The target was holo-[acyl-carrier-protein] synthase from Candidatus Pelagibacterales.

Target sequence: MRIVGIGVDIIENKRIKNSLKNLKFRKRIYSTKELAQSSLSKNKVGFFSKRFAAKEAFAKALGTGFSGNLNFKDIEIVNDKKGKPYYLKSKKISKIIHKNFNIKKYNCFLSISDEKDYSTAFTIIQSI

Starting nanobody, numbered sequentially along the chain: QVQLVESGGGLVQTGDSLRLSCAASGRISSIIVMGWFRQAPGKERELVAAIIVALGMSYYADFAKGRFTISRDNAKNMLYLRMSSLKPEDTAVYYCAAITRSKGAKWGNLTQYWGQGTQVTVSS

Folding the sequences together gives this model.
């Protein structure tokens, strides 16, 4: 096991609350799946803030940030049956990881935490 | 180069608490993350908890939330893991890890250092 990338992000929930008023922002940042999942959340600002932080942390872990080829909604966060958040694997993300780190098998660690005023995410990308 | 030495492992009973310690020495100013990983027999090494040094913020695996606390004493260059409400499933070798970023690398090349590990055994 080798750690190839790490990323952390902290975001004020108020900033996301304000940005969510803009439909173009919502559609640019969140996937259709994530937008649909938000309808089940009692705390929508928290839901979106945590995912925004997780997307930023992942982009930092890649070492490139967001580029013309990588968009926010390409990085999808889903929950397993126990409610644990994780990054959905996709061919696009796997190609980017292969290009950046020259690895084919990988795992991503995601830890999301929040408080009243902010959300934070920590990401590790590791080769298998 | 960074050296890491863990201590504090042992045999305990279900429900007990235990504190692991990790002494860091060497070129510690380049450390950006410190953490605890564990490896049970026949399983892959997994993250337990980590501290982001510059931010002082801590992150936990789901199984550790509410039971384990990671902390760092900056003055002594010590990393701790306080484990409470221990379960047989927590039986593993626990490793201290430090991650450094090379200043000369364009994209922040990472180097990782590991201790030798300390055994924690939780009997039922």
């Amino acid at each position: 096991m080798r750690i190839v990338g790490i990323g952390v992000d902290i975001i004020e929930n108020k900033r996301i609350k304000n940005s969510l008023k803009n439909l173009k922002f919502r559609k640019r940042i969140y996937s259709t799946k994530e937008l649909a999942q938000s309808s089940l959340s009692k705390n929508k600002v928290g839901f979106f803030s945590k995912r925004f932080a997780a997307k930023e942390a992942f982009a930092k872990a890649l070492g490139t940030g967001f580029s013309g080829n990588l968009n926010f909604k390409d990085i999808e966060i889903v929950n397993d049956k126990k409610g644990k958040p994780y990054y959905l694997k996709s061919k696009k993300i796997s190609k980017i990881i292969h290009k950046n780190f020259n690895i084919k098998k990988y795992n991503c660690f995601l830890s999301i935490s929040d408080e009243k005023d902010y959300s934070t995410a920590f990401t590790i990308i590791q080769s298998i | 180069q960074v050296q890491l030495v863990e201590s504090g492992g042992g045999l305990v009973q279900t429900g007990d608490s235990l504190r692991l310690s990790c002494a860091a020495s060497g070129r510690i100013s380049s450390i950006i993350v410190m953490g605890w990983f564990r490896q049970a027999p026949g399983k892959e090494r997994e993250l337990v908890a980590a501290i982001i040094v510059a931010l002082g913020m801590s992150y936990y695996a789901d199984f550790a939330k509410g039971r384990f606390t990671i902390s760092r004493d900056n003055a002594k260059n010590m990393l701790y893991l306080r484990m409470s409400s221990l379960k047989p499933e927590d039986t593993a070798v626990y490793y201290c890890a430090a991650i450094t970023r090379s200043k000369g690398a364009k994209w922040g090349n990472l180097t990782q250092y590991w201790g030798q590990g300390t055994q924690v055994t939780v009997s039922s």

All structures were modeled, so every binding effect is a prediction rather than a measurement.

The first design made I32V in the binder's CDR1, where Ile32 rested against target Ile6. The prediction was that, if tested, it would come out far behind the starting nanobody. No reliable pose emerged, leaving it unclear why losing one methyl group cost so much. The start remained the running best.

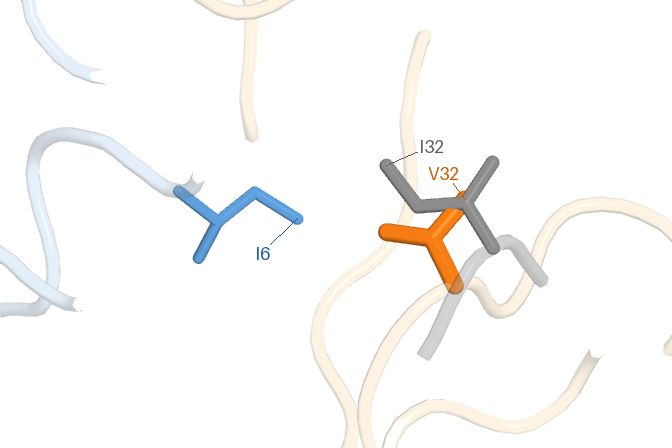
I32V beside target Ile6, with the old side chain in gray, the new one in orange and target residues in blue. Throughout, dashed lines are the polar contacts of just the one model drawn; only those that persist from model to model count as bonds in the text.

L110G removed a CDR3 side chain that lay against target Gly5 and Ile6. The substitution reduced predicted affinity and was dropped. Gly110 made no lasting contact, the pose shifted, and the hydrogen bond from the binder's Tyr60 backbone to target Ser111 disappeared. This stretch of target strand probably needed a side chain to cover it.

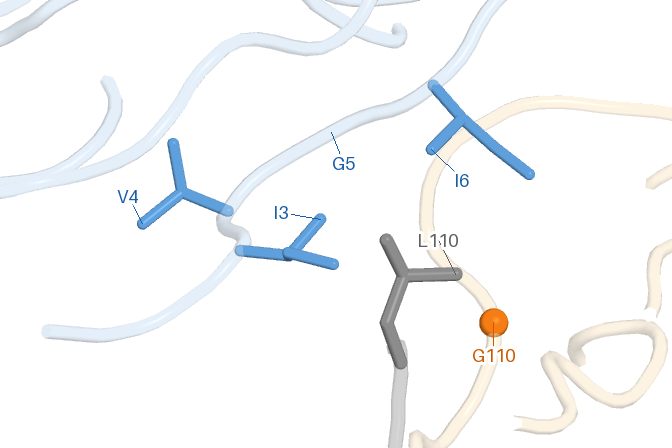
L110G with target Ile3, Val4, Gly5 and Ile6.

L55V+Y59L altered CDR2. Leu55 had grazed target Val8 and Ile10, while Tyr59 touched target Val8, Ser111, Thr120 and Phe122 and hydrogen-bonded to Thr120. Computed against the running best, binding was about flat. In a shifted pose, Val55 had no stable contact and Leu59 met target Phe109, Leu110, Ser111, Phe122 and Ile124. New hydrophobic packing may have offset the lost hydrogen bonding. Neither change was kept.

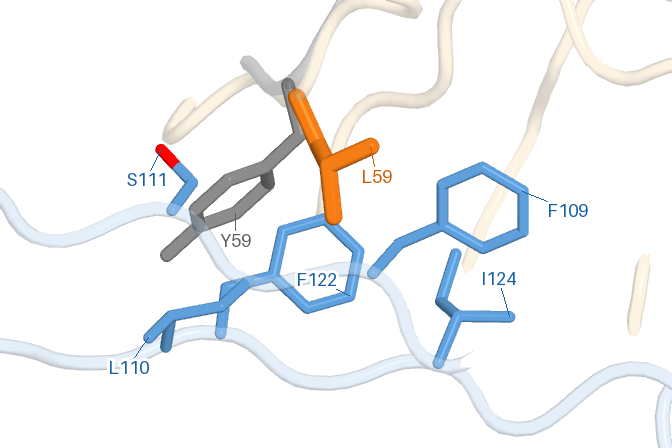
Y59L with target Phe109, Leu110, Ser111, Phe122 and Ile124, the old binder overlaid on the new pose.

M57R+W107P replaced CDR2's Met57, which contacted target Ile10 and Thr120, and CDR3's Trp107, which only brushed target Gly63. Relative to the running best, the pair made a better predicted binder, and both were carried forward. Arg57 still touched Ile10 and added a salt bridge to target Glu115, while Pro107 settled against Gly63. Arginine suits a greasy patch beside an acid, and proline can stiffen a loop, but either change could have supplied the gain.

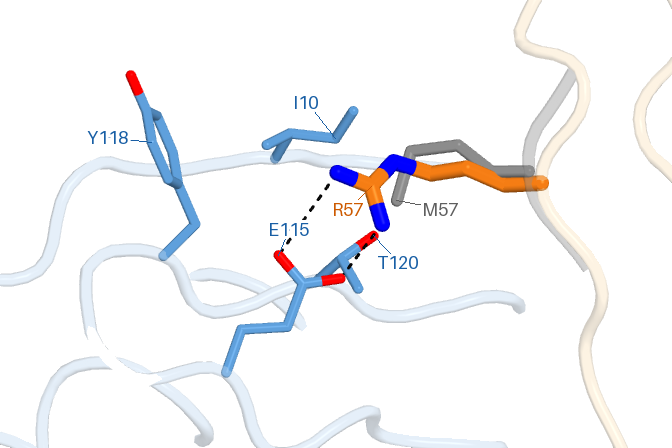
M57R with target Ile10, Glu115, Tyr118 and Thr120.

P107S+G108M changed that proline on target Gly63 and its CDR3 neighbor, which lightly touched target Val4 and Phe101. With these changes, the binder was expected to bind less avidly. Neither new residue held a contact. Losing the proline ring or glycine's backbone freedom may have disturbed the loop, and the pair was discarded.

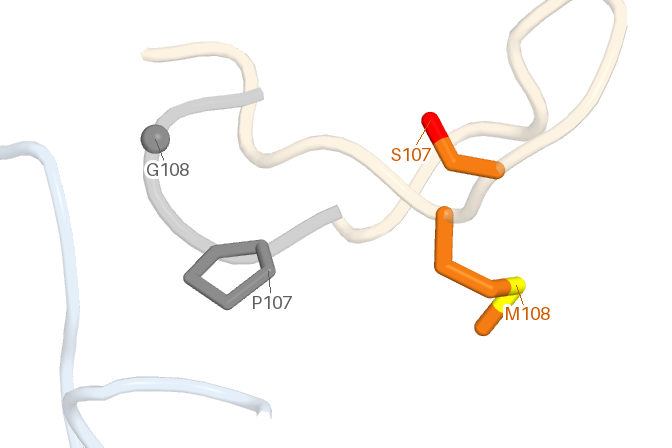
P107S+G108M, the old binder overlaid on the new pose, with no target residue near enough to draw.

In Y59I+P107L, the outgoing residues were Tyr59, spanning target Val8, Ser111 and Thr120 through Phe122, and Pro107 on target Gly63. The variant's modeled grip was far looser, and it was set aside. The binder repositioned, with Ile59 on target Phe109, Ser111 and Phe122, no longer bonded to Thr120, and Leu107 on target Lys60. Binder Ile32 and Ala50 also lost contacts, suggesting a poorer overall fit that could not be pinned on one change.

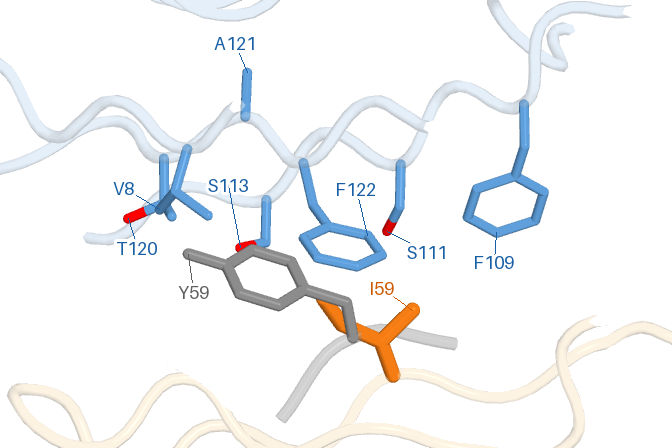
Y59I with nearby target residues including Val8, Phe109, Ser111, Thr120 and Phe122.

L110Y+Q112G altered CDR3, where Leu110 covered target Gly5 and Ile6, and Gln112 touched target Ile3 and hydrogen-bonded to its backbone. If tested, this design was expected to fall far behind the running best, so it was not kept. Tyr110 preserved the leucine's contacts, whereas Gly112 had none. The missing glutamine was the likelier cause, though the pair alone could not establish that.

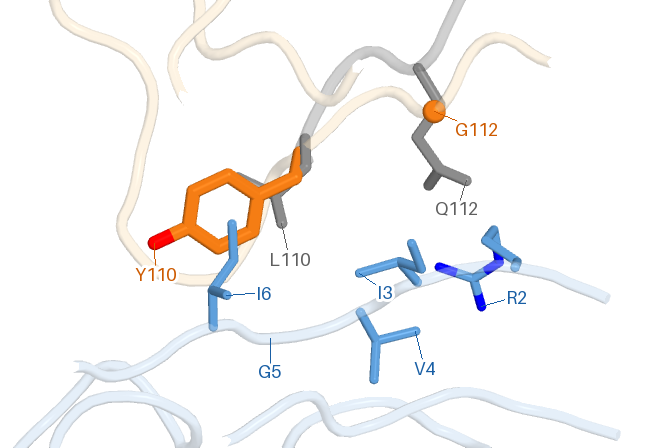
L110Y+Q112G along target Arg2 through Ile6.

I52F changed a CDR2 residue that sat against target Phe122. The substitution reduced computed affinity and was dropped. Phe52 touched target Val8 instead, while binder Val33 picked up Phe122. The ring was probably too bulky to sit where isoleucine had.

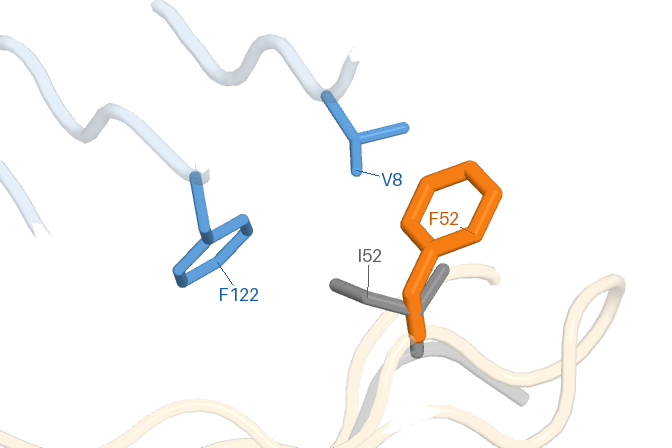
I52F with target Val8 and Phe122.

I52V addressed the same isoleucine on target Phe122. Computed against the running best, the outcome was positive for binding, and the change was adopted. Val52 kept the Phe122 contact, and binder Val33 joined it. A smaller hydrophobic side chain may have let the surfaces close more snugly around the target's ring.

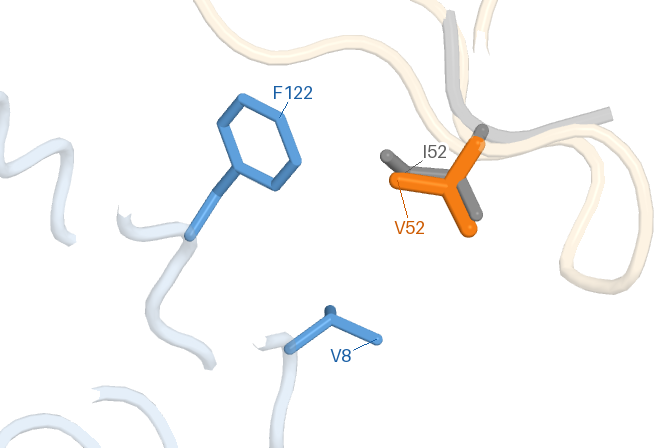
I52V with target Val8 and Phe122.

V33Y+Y59L replaced CDR1's Val33, on target Ile6 and Phe122, and Tyr59, with its broad contacts and bond to target Thr120. Relative to the running best, it made a far poorer predicted binder and was discarded. Tyr33 retained only Ile6, Leu59 lost Ser111 and the Thr120 bond, and a backbone hydrogen bond between binder Gly108 and target Val4 vanished. Because Y59L had been tolerated in another pairing, crowding at position 33 was a plausible but unproven contributor.

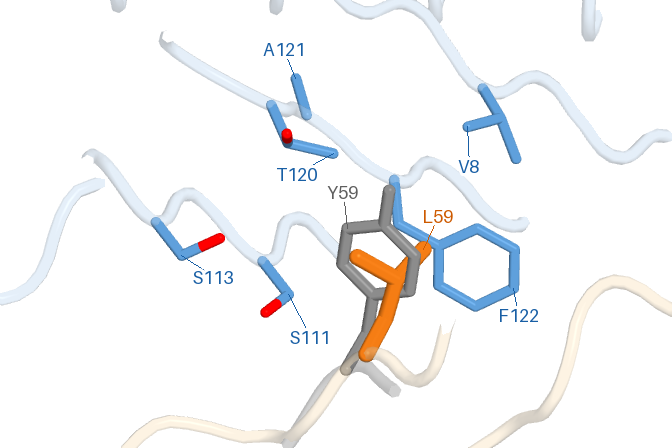
Y59L with nearby target residues including Val8, Ser111, Thr120 and Phe122.

R57G+I99Y exchanged Arg57, which touched target Ile10 and paired with Glu115, and CDR3's Ile99, which lay on target Ile3 and Ile6. With both changes, the binder was predicted to bind far less avidly, and neither was kept. No dependable pose was found. Glycine could not form the salt bridge and tyrosine may have crowded the target's isoleucines, but their effects could not be separated.

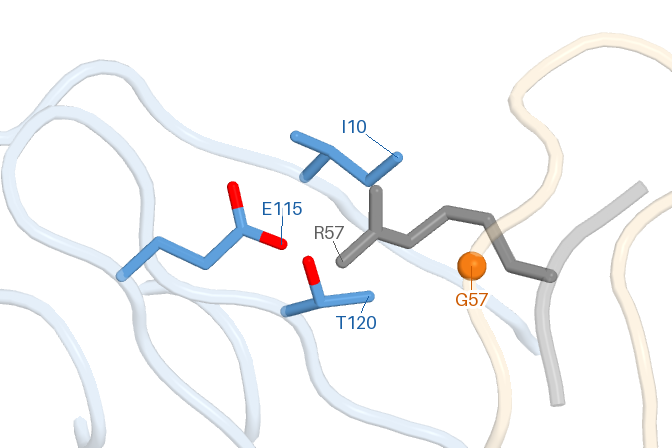
R57G with target Ile10, Glu115 and Thr120.

L110Y was next made alone, replacing the leucine over target Gly5 and Ile6. The variant's predicted grip was tighter, and it became the running best. Tyr110 kept both contacts and reached target Val4. Glycine leaves a strand exposed, so a broad ring probably covered it better. This also pointed to Q112G as the liability in the earlier pair, although position 52 had changed in between.

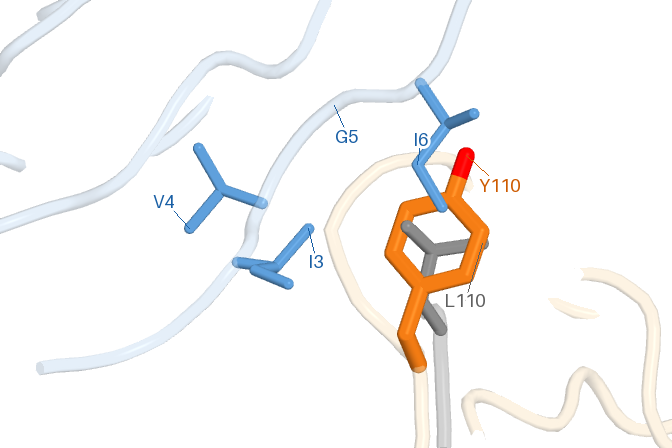
L110Y with target Ile3, Val4, Gly5 and Ile6.

Q112D replaced the glutamine that touched target Arg2 and Ile3 and bonded to the Ile3 backbone. If tested, it was expected to trail the running best, so Gln112 stayed. Asp112 touched only Ile3, without the bond, and formed no salt bridge to Arg2. Aspartate is shorter and lacks an amide donor, suggesting that glutamine's reach and hydrogen bonding mattered more than a complementary charge nearby.

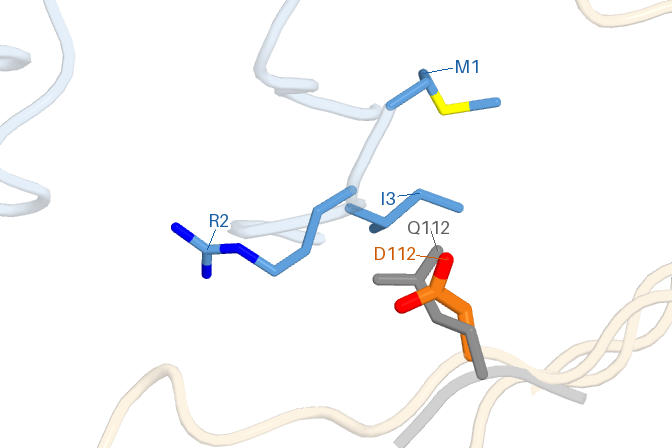
Q112D with target Met1, Arg2 and Ile3.

Y59D changed the tyrosine lying across target Val8, Ser111, Thr120 and Phe122. The substitution sharply reduced predicted affinity and was rejected. The model gave no trustworthy pose. A small charged side chain was probably costly to bury on this largely nonpolar surface, where leucine had once been tolerated.

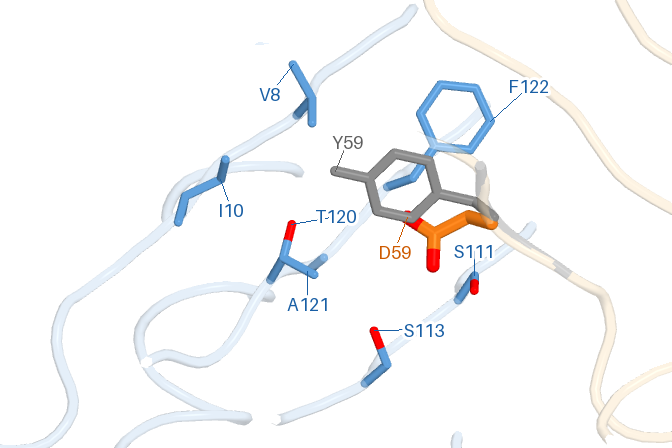
Y59D overlaid on the earlier design's pose, with target residues including Val8, Ser111, Thr120 and Phe122.

V52W replaced the valine against target Phe122. Computed against the running best, the outcome was strongly negative for binding, and valine was retained. Trp52 touched target Ile6, Gly7, Val8 and Phe122, but wider contact did not mean a better fit. Predictions worsened from valine through isoleucine to the aromatics, suggesting limited room.

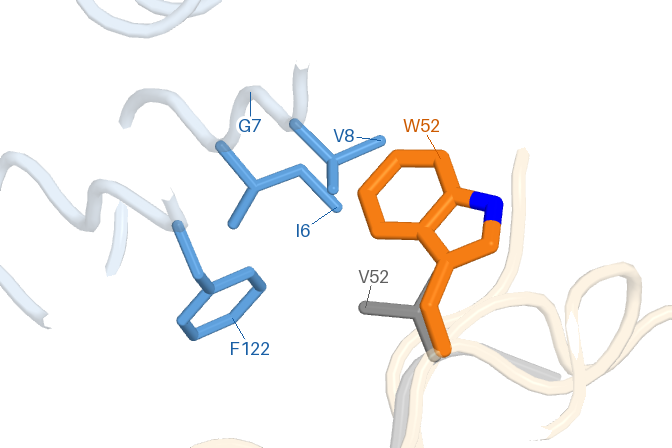
V52W with target Ile6, Gly7, Val8 and Phe122.

S30N+A54S changed a CDR1 and a CDR2 residue, neither in sustained contact with the target. Relative to the running best, the pair made a better predicted binder and was carried forward. The new residues also made no steady contact. Elsewhere, binder Tyr110 gained a hydrogen bond to the target Ile6 backbone, Val52 reached target Val8 and Leu47 regained target Ile124, while Gln112 lost target Arg2. Any benefit was probably indirect, perhaps through loop shape, and could not be credited to either change alone.

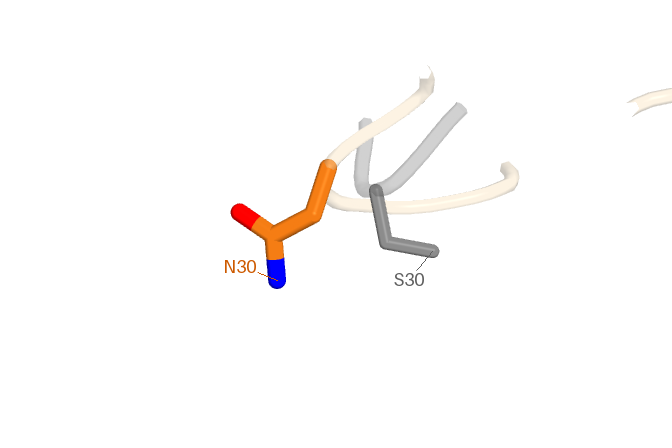
S30N, with no target residue near enough to draw.

L55V shortened the CDR2 leucine that touched target Val8. With it, the binder was expected to bind about as before, and it was not adopted. Val55 contacted both Val8 and Ile10 of the target, and binder Ile32 returned to target Ile6, without evident benefit. This position seemed to accept either aliphatic residue.

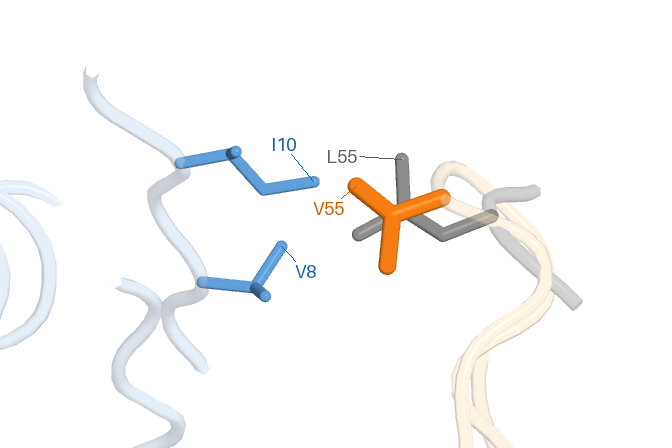
L55V with target Val8 and Ile10.

The best design carried S30N+I52V+A54S+M57R+W107P+L110Y and was predicted to bind far better than the start, with a confidently modeled interface.

Final sequence: QVQLVESGGGLVQTGDSLRLSCAASGRISNIIVMGWFRQAPGKERELVAAIVVSLGRSYYADFAKGRFTISRDNAKNMLYLRMSSLKPEDTAVYYCAAITRSKGAKPGNYTQYWGQGTQVTVSS

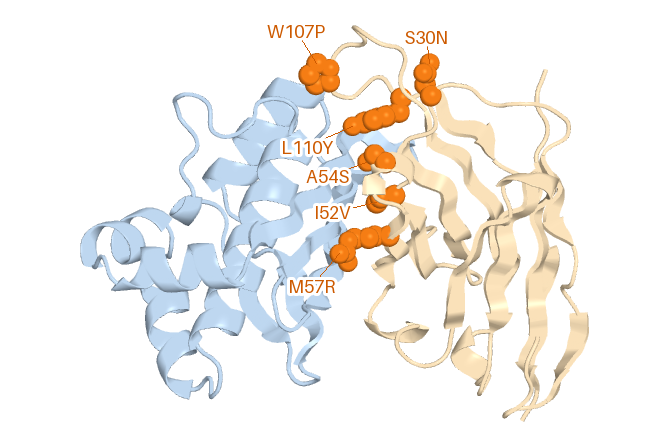
The final complex, with the target in pale blue, the binder in pale orange and side chains differing from the start as orange spheres.

Overall, the predictions favored close hydrophobic coverage of the target's strands, secured by polar contacts. Around target Val8 and Phe122, they preferred a small valine at binder position 52 and a tyrosine at 59 that also bonded to target Thr120. Along target Ile3 to Ile6, they favored a broad tyrosine at 110 and a glutamine at 112, both bonding to the backbone. The best design also kept aliphatic Ile32, Val33 and Ile99, with framework Phe37 and Leu47 adding nonpolar contacts.

Arg57 opposite target Glu115 and Pro107 against target Gly63 were favored only as a pair, as were the noncontacting Asn30 and Ser54. The predictions argued against aromatics at 52, aspartate at 59 or 112, glycine at 110 and valine at 32. Extra contacts alone did not signal improvement, and each side chain apparently had to suit the space and polarity of its site.